The target was a DUF3173 domain-containing protein from Bacillota, and the sequence used may represent a single domain of it. Its binding site was mostly helical, with an adjoining stretch of loop and strand. The binder was a nanobody (VHH) of 120 residues.

Target sequence: MSVTICKDDLIEMGYKKYQAISLIRQAKAIMVHQKGCPYYNNKRLGRVPREVVEEILGVSFELEMSGINE

Starting binder sequence: QLQLVESGGGLVQPGGSLRLSCAASGFTFSDYIMAWVRQPHGKGLEYIAQILGDGSLTYYSDSVKGRFTISRDNAKNTLYLQMNSLKPEDTAMYYCAKSYYYSGRLRWYKGQGTQVTVSS

This is the structural model for those sequences.
């Protein structure tokens, strides 16, 4: 299992192209602005950490388990 | 600094509609995943909807899917929740929530909330 993920992987998982692009873009924004990784400030870069995308996709379960405003 | 101000709650009859707004400030709004969560009186928080920073992908809990629509206007730094076909079980305090990524997890800051009451 790759430690990175791209839009084509997401399309194979069943996401529409525009959804896959949006997920990659959101993961890049997290890496640049919240994890301090300017490497991801690059529109040509097609792969992002899988763990970040998985967290984006799984956030509804985390909302029930983690403290909001704690 | 960071502020999330919800509005648009109120008393409405079953079958009615309401539109909630959340004015956001103190951060670059379009960079963050946003959500609506609710808390019925005496119960825990319930996730109901979320939306990616660019607005192109949304998720809904089964309890509201098909009735509620989350949206955002990044030019106005505002998050919306359109609530249709309201039921008494939708009665709750509704919170706008901003994501942040910490220790490998998405976490949430919530605002003060706006009350929605669905009753005859």
């Amino acid at each position: 299992m790759s430690v990175t993920i791209c839009k084509d992987d997401l399309i194979e998982m069943g996401y529409k192209k525009y959804q896959a692009i949006s997920l990659i873009r959101q993961a890049k924004a997290i890496m640049v602005h919240q994890k301090g990784c300017p490497y991801y400030n690059n529109k040509r870069l097609g792969r992002v950490p899988r763990e970040v995308v998985e967290e984006i996709l799984g956030v509804s379960f985390e909302l029930e388990m983690s403290g909001i405003n704690e | 600094q960071l502020q999330l101000v919800e509005s648009g709650g109120g008393l409405v009859q079953p079958g009615g509609s309401l539109r909630l707004s959340c004015a956001a400030s103190g951060f670059t709004f379009s960079d963050y995943i946003m959500a609506w969560v609710r808390q019925p009186h005496g119960k825990g928080l319930e996730y109901i909807a979320q939306i990616l920073g660019d607005g192109s992908l949304t998720y809904y809990s089964d309890s509201v899917k098909g009735r509620f629509t989350i949206s955002r206007d990044n030019a106005k730094n505002t998050l919306y929740l359109q609530m249709n076909s309201l039921k008494p079980e939708d009665t709750a305090m509704y919170y706008c929530a901003k994501s942040y990524y910490y220790s490998g997890r998405l976490r949430w800051y919530k605002g003060q909330g706006t009350q929605v009451t669905v009753s005859s």

All structures and binding effects described here were inferred by computation, and none was measured. Residues are numbered sequentially along each chain, not by an antibody scheme.

In the starting model, binder residues 52 to 57 lay against the target helix bearing Ser22, Leu23, Arg25 and Gln26. The binder's long third loop reached target Gln34, Glu55 and Ile56, and continued toward Leu63 and Ile68. Each candidate made one replacement in the best design so far.

## Candidate 1: Ile33 to Gln

Predicted binding strength for the Ile33 to Gln variant was far lower than for the starting design. Binder Ile33 had rested against target Gln26 and Ile56, whereas the variant could not be placed reliably. A polar amide was probably a poor substitute for a branched hydrocarbon beside target Ile56.

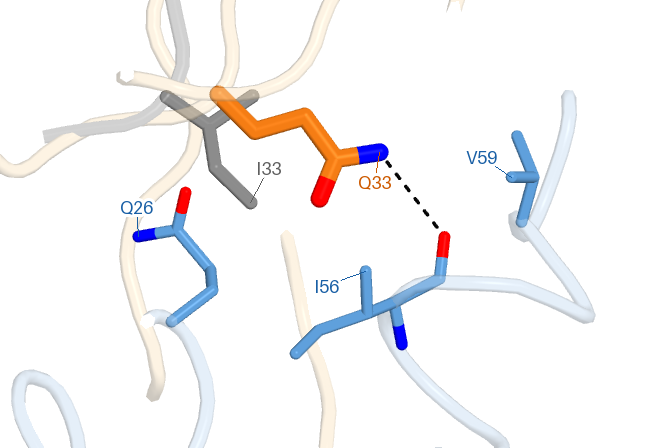
Ile33 to Gln is shown with the old side chain in gray, the new one in orange, and target Gln26, Ile56 and Val59 in blue. The close-ups each come from a single predicted structure, whose polar contacts are dashed; the text follows the consensus of the predictions, so the two can differ.

## Candidate 2: Leu52 to Lys

Introduced into the binder, Leu52 to Lys severely compromised the computed affinity. The leucine had fitted against target Ser22, Leu23 and Gln26, and no dependable binding arrangement emerged with lysine. Partly burying a positive charge against this helix, near target Arg25, may have been costly.

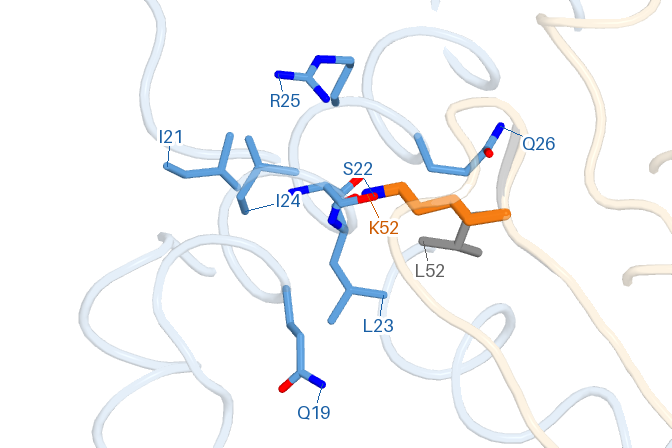
The Leu52 to Lys variant is laid onto the earlier design's pose, beside target Ser22, Leu23, Arg25 and Gln26.

## Candidate 3: Tyr101 to Val

For this binder, Tyr101 to Val was predicted to hinder binding. The tyrosine had spanned target Ile30, Gln34, Lys35, Val52 and Glu55, with a backbone hydrogen bond to Gln34. The variant's placement was uncertain, but valine was presumably too short to cover the same surface.

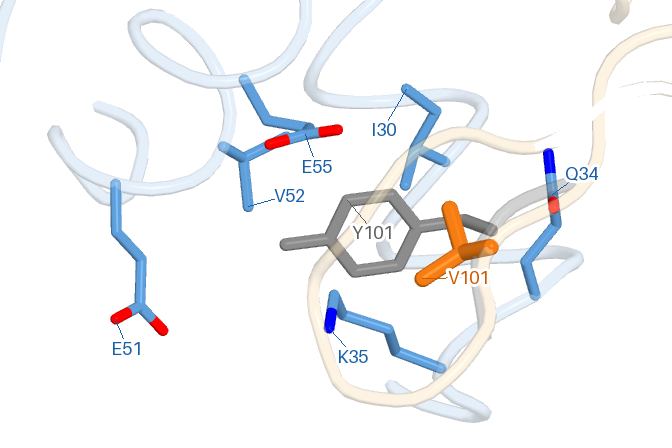
Tyr101 to Val is shown among target Ile30, Gln34, Lys35, Val52 and Glu55.

## Candidate 4: Trp108 to Asp

Trp108 to Asp appeared to impair modelled binding to the target. The tryptophan had lain against target Leu63 and Ile68, and its backbone had hydrogen-bonded to that of Asn69. Aspartate yielded no trustworthy complex, possibly because a small, charged group could not replace a broad ring beside nonpolar residues.

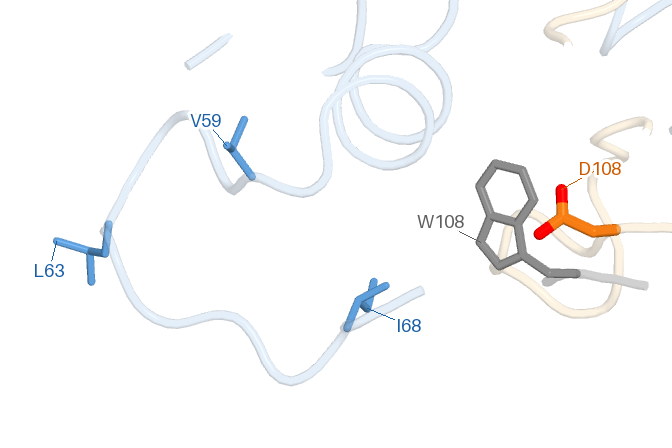
Trp108 to Asp is shown near target Val59, Leu63 and Ile68.

## Candidate 5: Asp31 to Ile

The Asp31 to Ile variant was predicted to bind more tightly than the starting design and became the best design so far. Both residues made a backbone hydrogen bond to target Gln26 and leaned on His33, so the contacts alone did not explain the gain. Isoleucine may have offered the histidine ring a better packing surface, at a lower cost of shedding water.

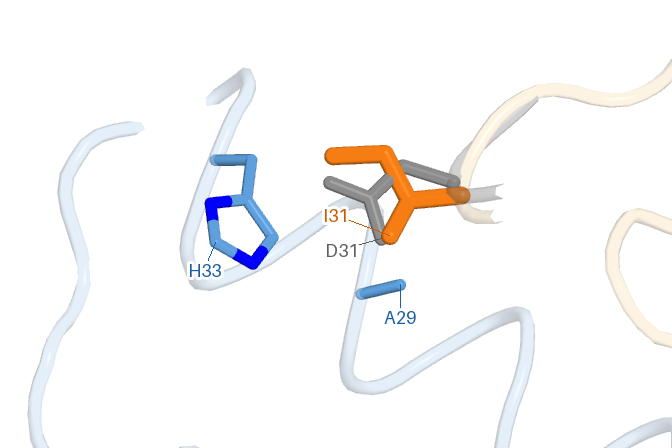
Asp31 to Ile is shown beside target Ala29 and His33.

## Candidate 6: Trp108 to Tyr

Trp108 to Tyr, made in the design carrying Ile31, was a setback for predicted binding. Tryptophan had contacted target Ile68 and the Asn69 backbone, whereas tyrosine met Val59, Phe61 and Leu63 as the binder shifted. Binder Leu2 and Leu45 gained contact with target Ile68 and Leu63, respectively, and binder Arg105 moved its salt bridge from target Glu55 to Glu62. An aromatic ring alone was apparently not enough to stand in for tryptophan.

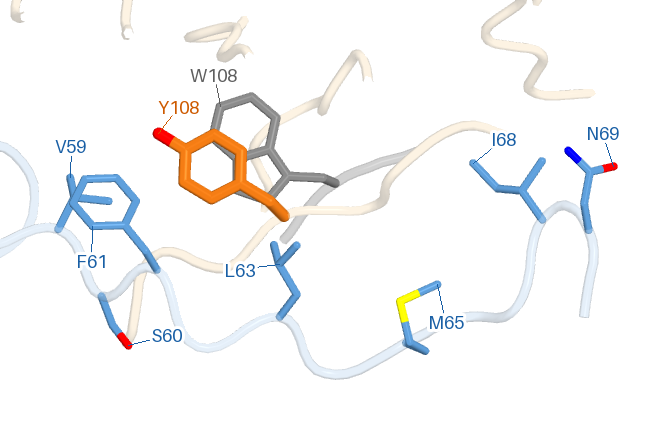
Trp108 to Tyr is shown with target Val59, Phe61, Leu63, Ile68 and Asn69.

## Candidate 7: Leu57 to Phe

Computed binding strength for the binder's Leu57 to Phe variant was higher than for the best design so far, and the replacement was kept alongside Ile31. Phenylalanine retained the leucine's contacts with target Gln19 and Leu23, and also reached Tyr15 and the target's own Leu57. Nearby, binder Asp54 gained packing against target Arg25, while binder Ser56 lost its hydrogen bond to target Ser22. The larger ring probably filled a mostly nonpolar patch more completely.

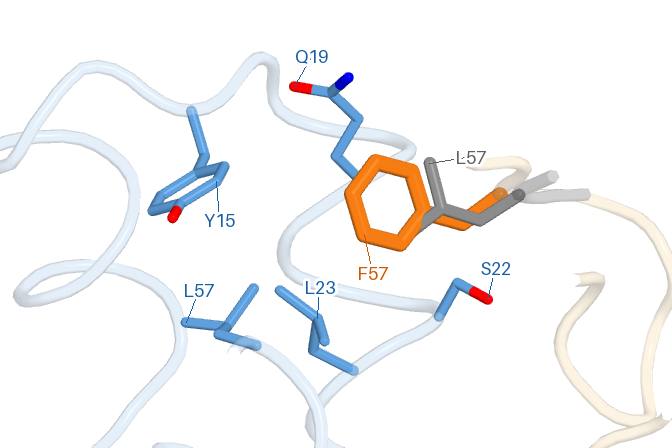
Binder Leu57 to Phe is shown against target Tyr15, Gln19, Leu23 and Leu57.

## Candidate 8: Trp108 to Ile

Introducing Trp108 to Ile gave a greatly reduced predicted affinity. In the best design so far, the tryptophan only grazed target Glu64 and Met65, yet the isoleucine variant had no reliable docking position. Such faint contacts did not account for so large a loss.

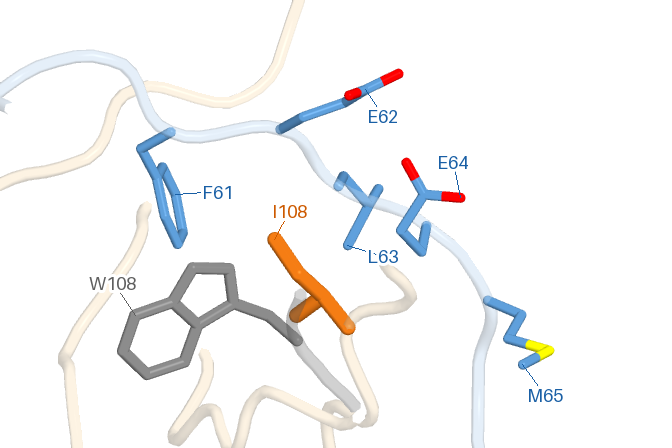
The Trp108 to Ile variant is laid onto the earlier design's pose, near target Leu63, Glu64 and Met65.

## Candidate 9: Tyr32 to Trp

For this binder, Tyr32 to Trp strongly hindered modelled binding. Tyrosine had sat against target Gln34, and the variant's contacts could not be established. The bulkier double ring may have crowded the interface or disturbed the binder's own loop.

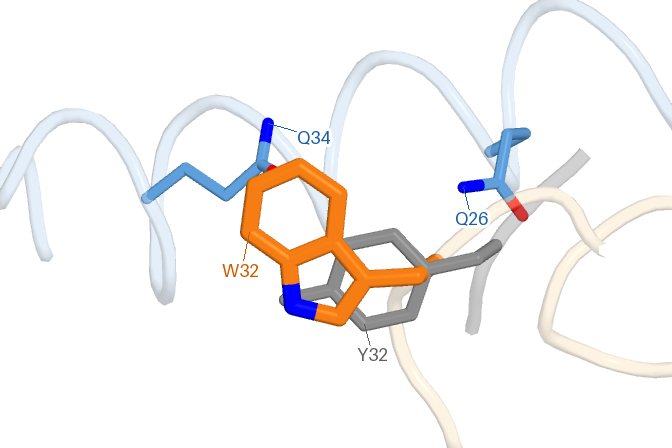
Tyr32 to Trp is shown beside target Gln26 and Gln34.

## Candidate 10: Gly53 to Pro

Gly53 to Pro appeared, in the predictions, to impair binding severely. The glycine backbone had hydrogen-bonded to target Gln26, and no convincing complex was obtained with proline. Proline lacks an amide hydrogen and restricts backbone angles, either of which could have disrupted this close approach.

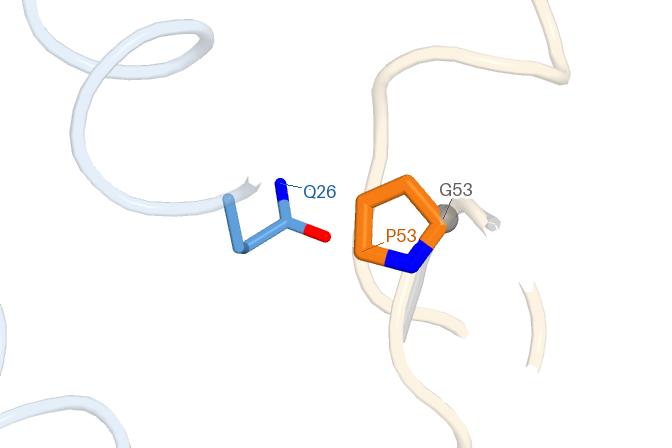
The Gly53 to Pro variant is laid onto the earlier design's pose, next to target Gln26.

## Candidate 11: Tyr101 to His

The Tyr101 to His variant was expected to bind far less tightly than the best design so far. Tyrosine had covered target Ile30, Gln34, Lys35 and Glu55 and made a backbone hydrogen bond to Gln34, while histidine left the binder's position unresolved. Together with the valine result, this suggested a need for a large, mostly nonpolar ring.

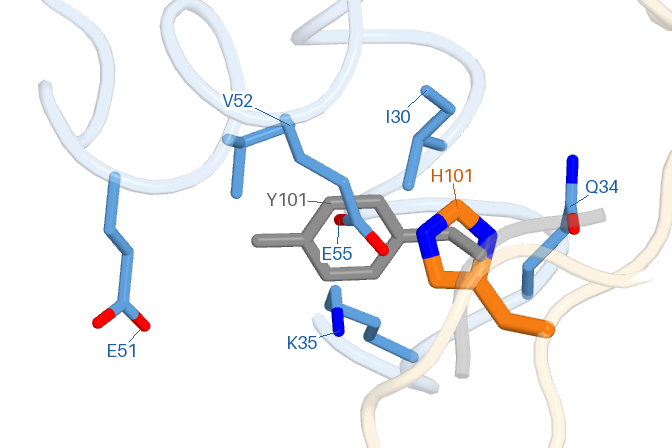
Tyr101 to His is shown among target Ile30, Gln34, Lys35 and Glu55.

## Candidate 12: Leu106 to Phe

Leu106 to Phe was a large setback for computed affinity. Phenylalanine preserved the leucine's backbone hydrogen bond to target Glu55 and its packing against Glu55 and Ile56, and added Ile30 and Val59. Binder Arg105, however, no longer rested on target Glu55. The contacts did not readily explain the size of the loss, although the ring may have been too bulky to fit without strain.

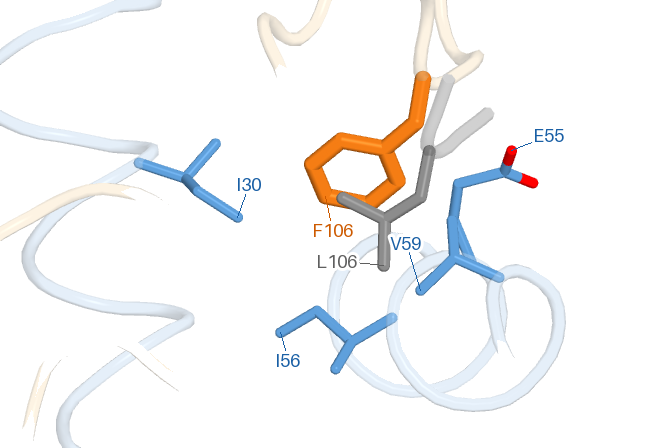
Leu106 to Phe is shown with target Ile30, Glu55, Ile56 and Val59.

## Candidate 13: Ile31 to Asp

Predicted binding strength for Ile31 to Asp, a return to the starting residue, was lower than for the best design so far. Aspartate kept the backbone hydrogen bond to target Gln26 and the packing against His33, and even added a hydrogen bond to His33. In agreement with candidate 5, a nonpolar side chain seemed preferable, perhaps because the extra bond did not repay the cost of stripping water from a charge.

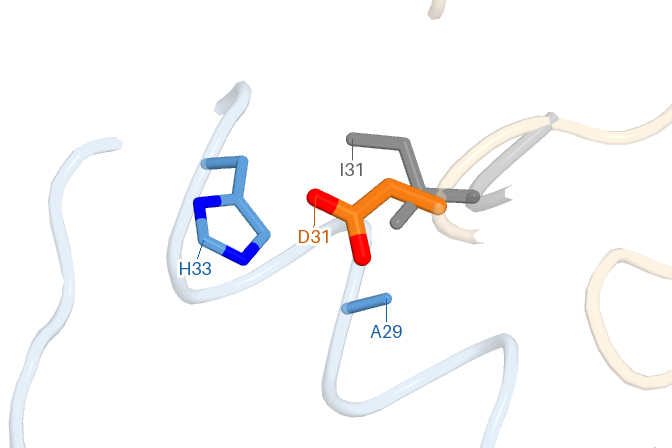
Ile31 to Asp is shown beside target Ala29 and His33.

## Candidate 14: Ser56 to Gly

Introduced into the binder, Ser56 to Gly improved the computed affinity and was carried forward with Ile31 and Phe57. The serine, having lost its hydrogen bond in candidate 7, only brushed target Tyr18 and Ser22. Glycine made similarly light contact with these and Gln19, while binder Trp108 gained packing against target Leu63. The local contacts offered no clear cause, but glycine's flexibility may have eased the turn beside binder Phe57.

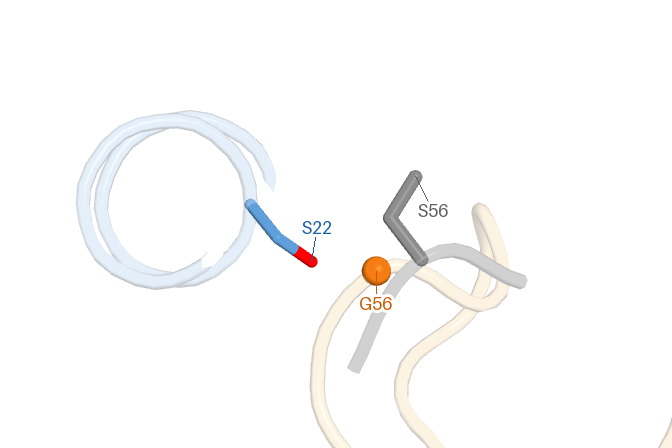
Ser56 to Gly is shown near target Ser22.

## Candidate 15: Tyr59 to Trp

For this binder, Tyr59 to Trp was predicted to be roughly neutral for binding and was not retained. Tyrosine had made no persistent target contact, whereas tryptophan reached target Ser60. Binder Tyr109 also gained contact with target Glu70, and binder Arg105 lost its packing against target Glu55. These changes may have been minor or may have offset one another.

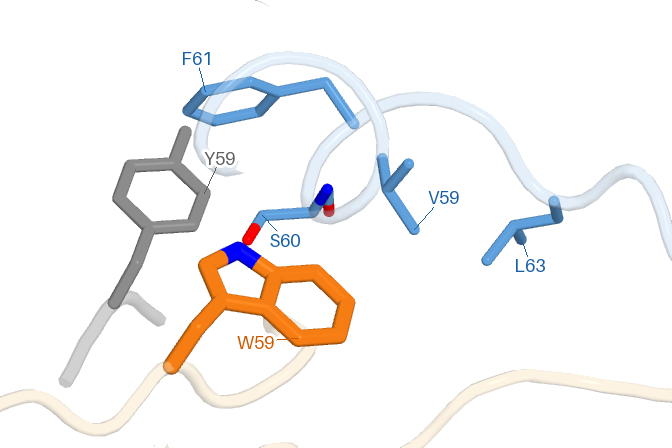
Tyr59 to Trp is shown with target Val59, Ser60, Phe61 and Leu63.

## Candidate 16: Leu106 to Ile

Leu106 to Ile appeared to have little effect on modelled binding, so leucine stayed. Isoleucine maintained the backbone hydrogen bond to target Glu55 and the packing against Glu55 and Ile56. It also reached target Val59, while binder Tyr101 lost contact with target Val52. Set against the phenylalanine result, this suggested that size mattered more here than the pattern of branching.

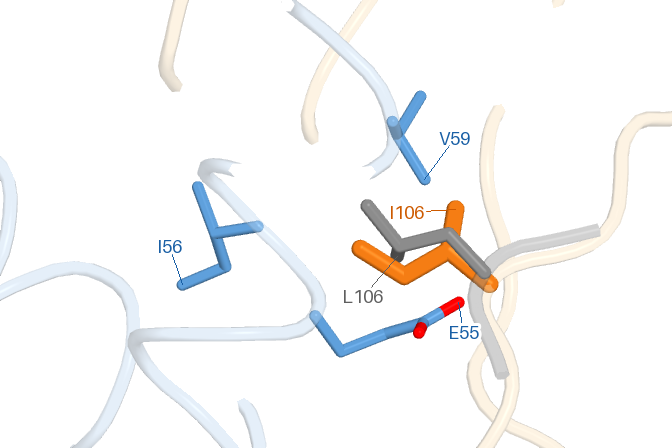
Leu106 to Ile is shown with the old binder laid onto the new pose, beside target Glu55, Ile56 and Val59.

## The resulting design

The best design overall was candidate 14, which combined Asp31 to Ile, Ser56 to Gly and Leu57 to Phe. Its predicted binding was far better than that of the starting design, and its interface was modelled with confidence.

Final binder sequence: QLQLVESGGGLVQPGGSLRLSCAASGFTFSIYIMAWVRQPHGKGLEYIAQILGDGGFTYYSDSVKGRFTISRDNAKNTLYLQMNSLKPEDTAMYYCAKSYYYSGRLRWYKGQGTQVTVSS

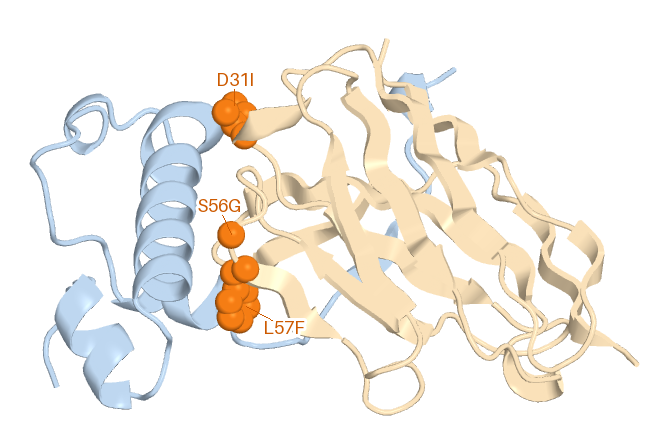
The whole final complex is shown with the target in pale blue, the binder in pale orange, and the side chains that differ from the start as orange spheres.

## What the predictions favored

Along the target helix running from Gln19 to His33, the predictions favored nonpolar binder side chains: phenylalanine at 57 reaching target Tyr15 and Leu23, leucine at 52, and isoleucine at 31 and 33. Glycine was preferred to proline at 53, where the backbone bonded to target Gln26, and to serine at 56 once Phe57 was present. Polar links in the final model joined binder Asp54 to target Ser22 and Arg25, binder Gln50 to the target Ile56 backbone, and binder Arg105 to target Glu55, although none of these binder residues was varied.

In the binder's third loop, the predictions favored tyrosine at 101 across target Ile30, Gln34 and Glu55, and a medium-sized aliphatic residue, leucine or isoleucine, at 106 against target Ile56. Tryptophan at 108 outperformed every alternative tried, even though its contacts varied between models.

The predictions argued against polar or charged replacements at binder positions 31, 33 and 52, proline at 53, smaller side chains at 101 and 108, and bulkier ones at 32 and 106. Extra contacts alone were an unreliable guide, and the favored designs appeared to be those with nonpolar surface sized to the space available at each position.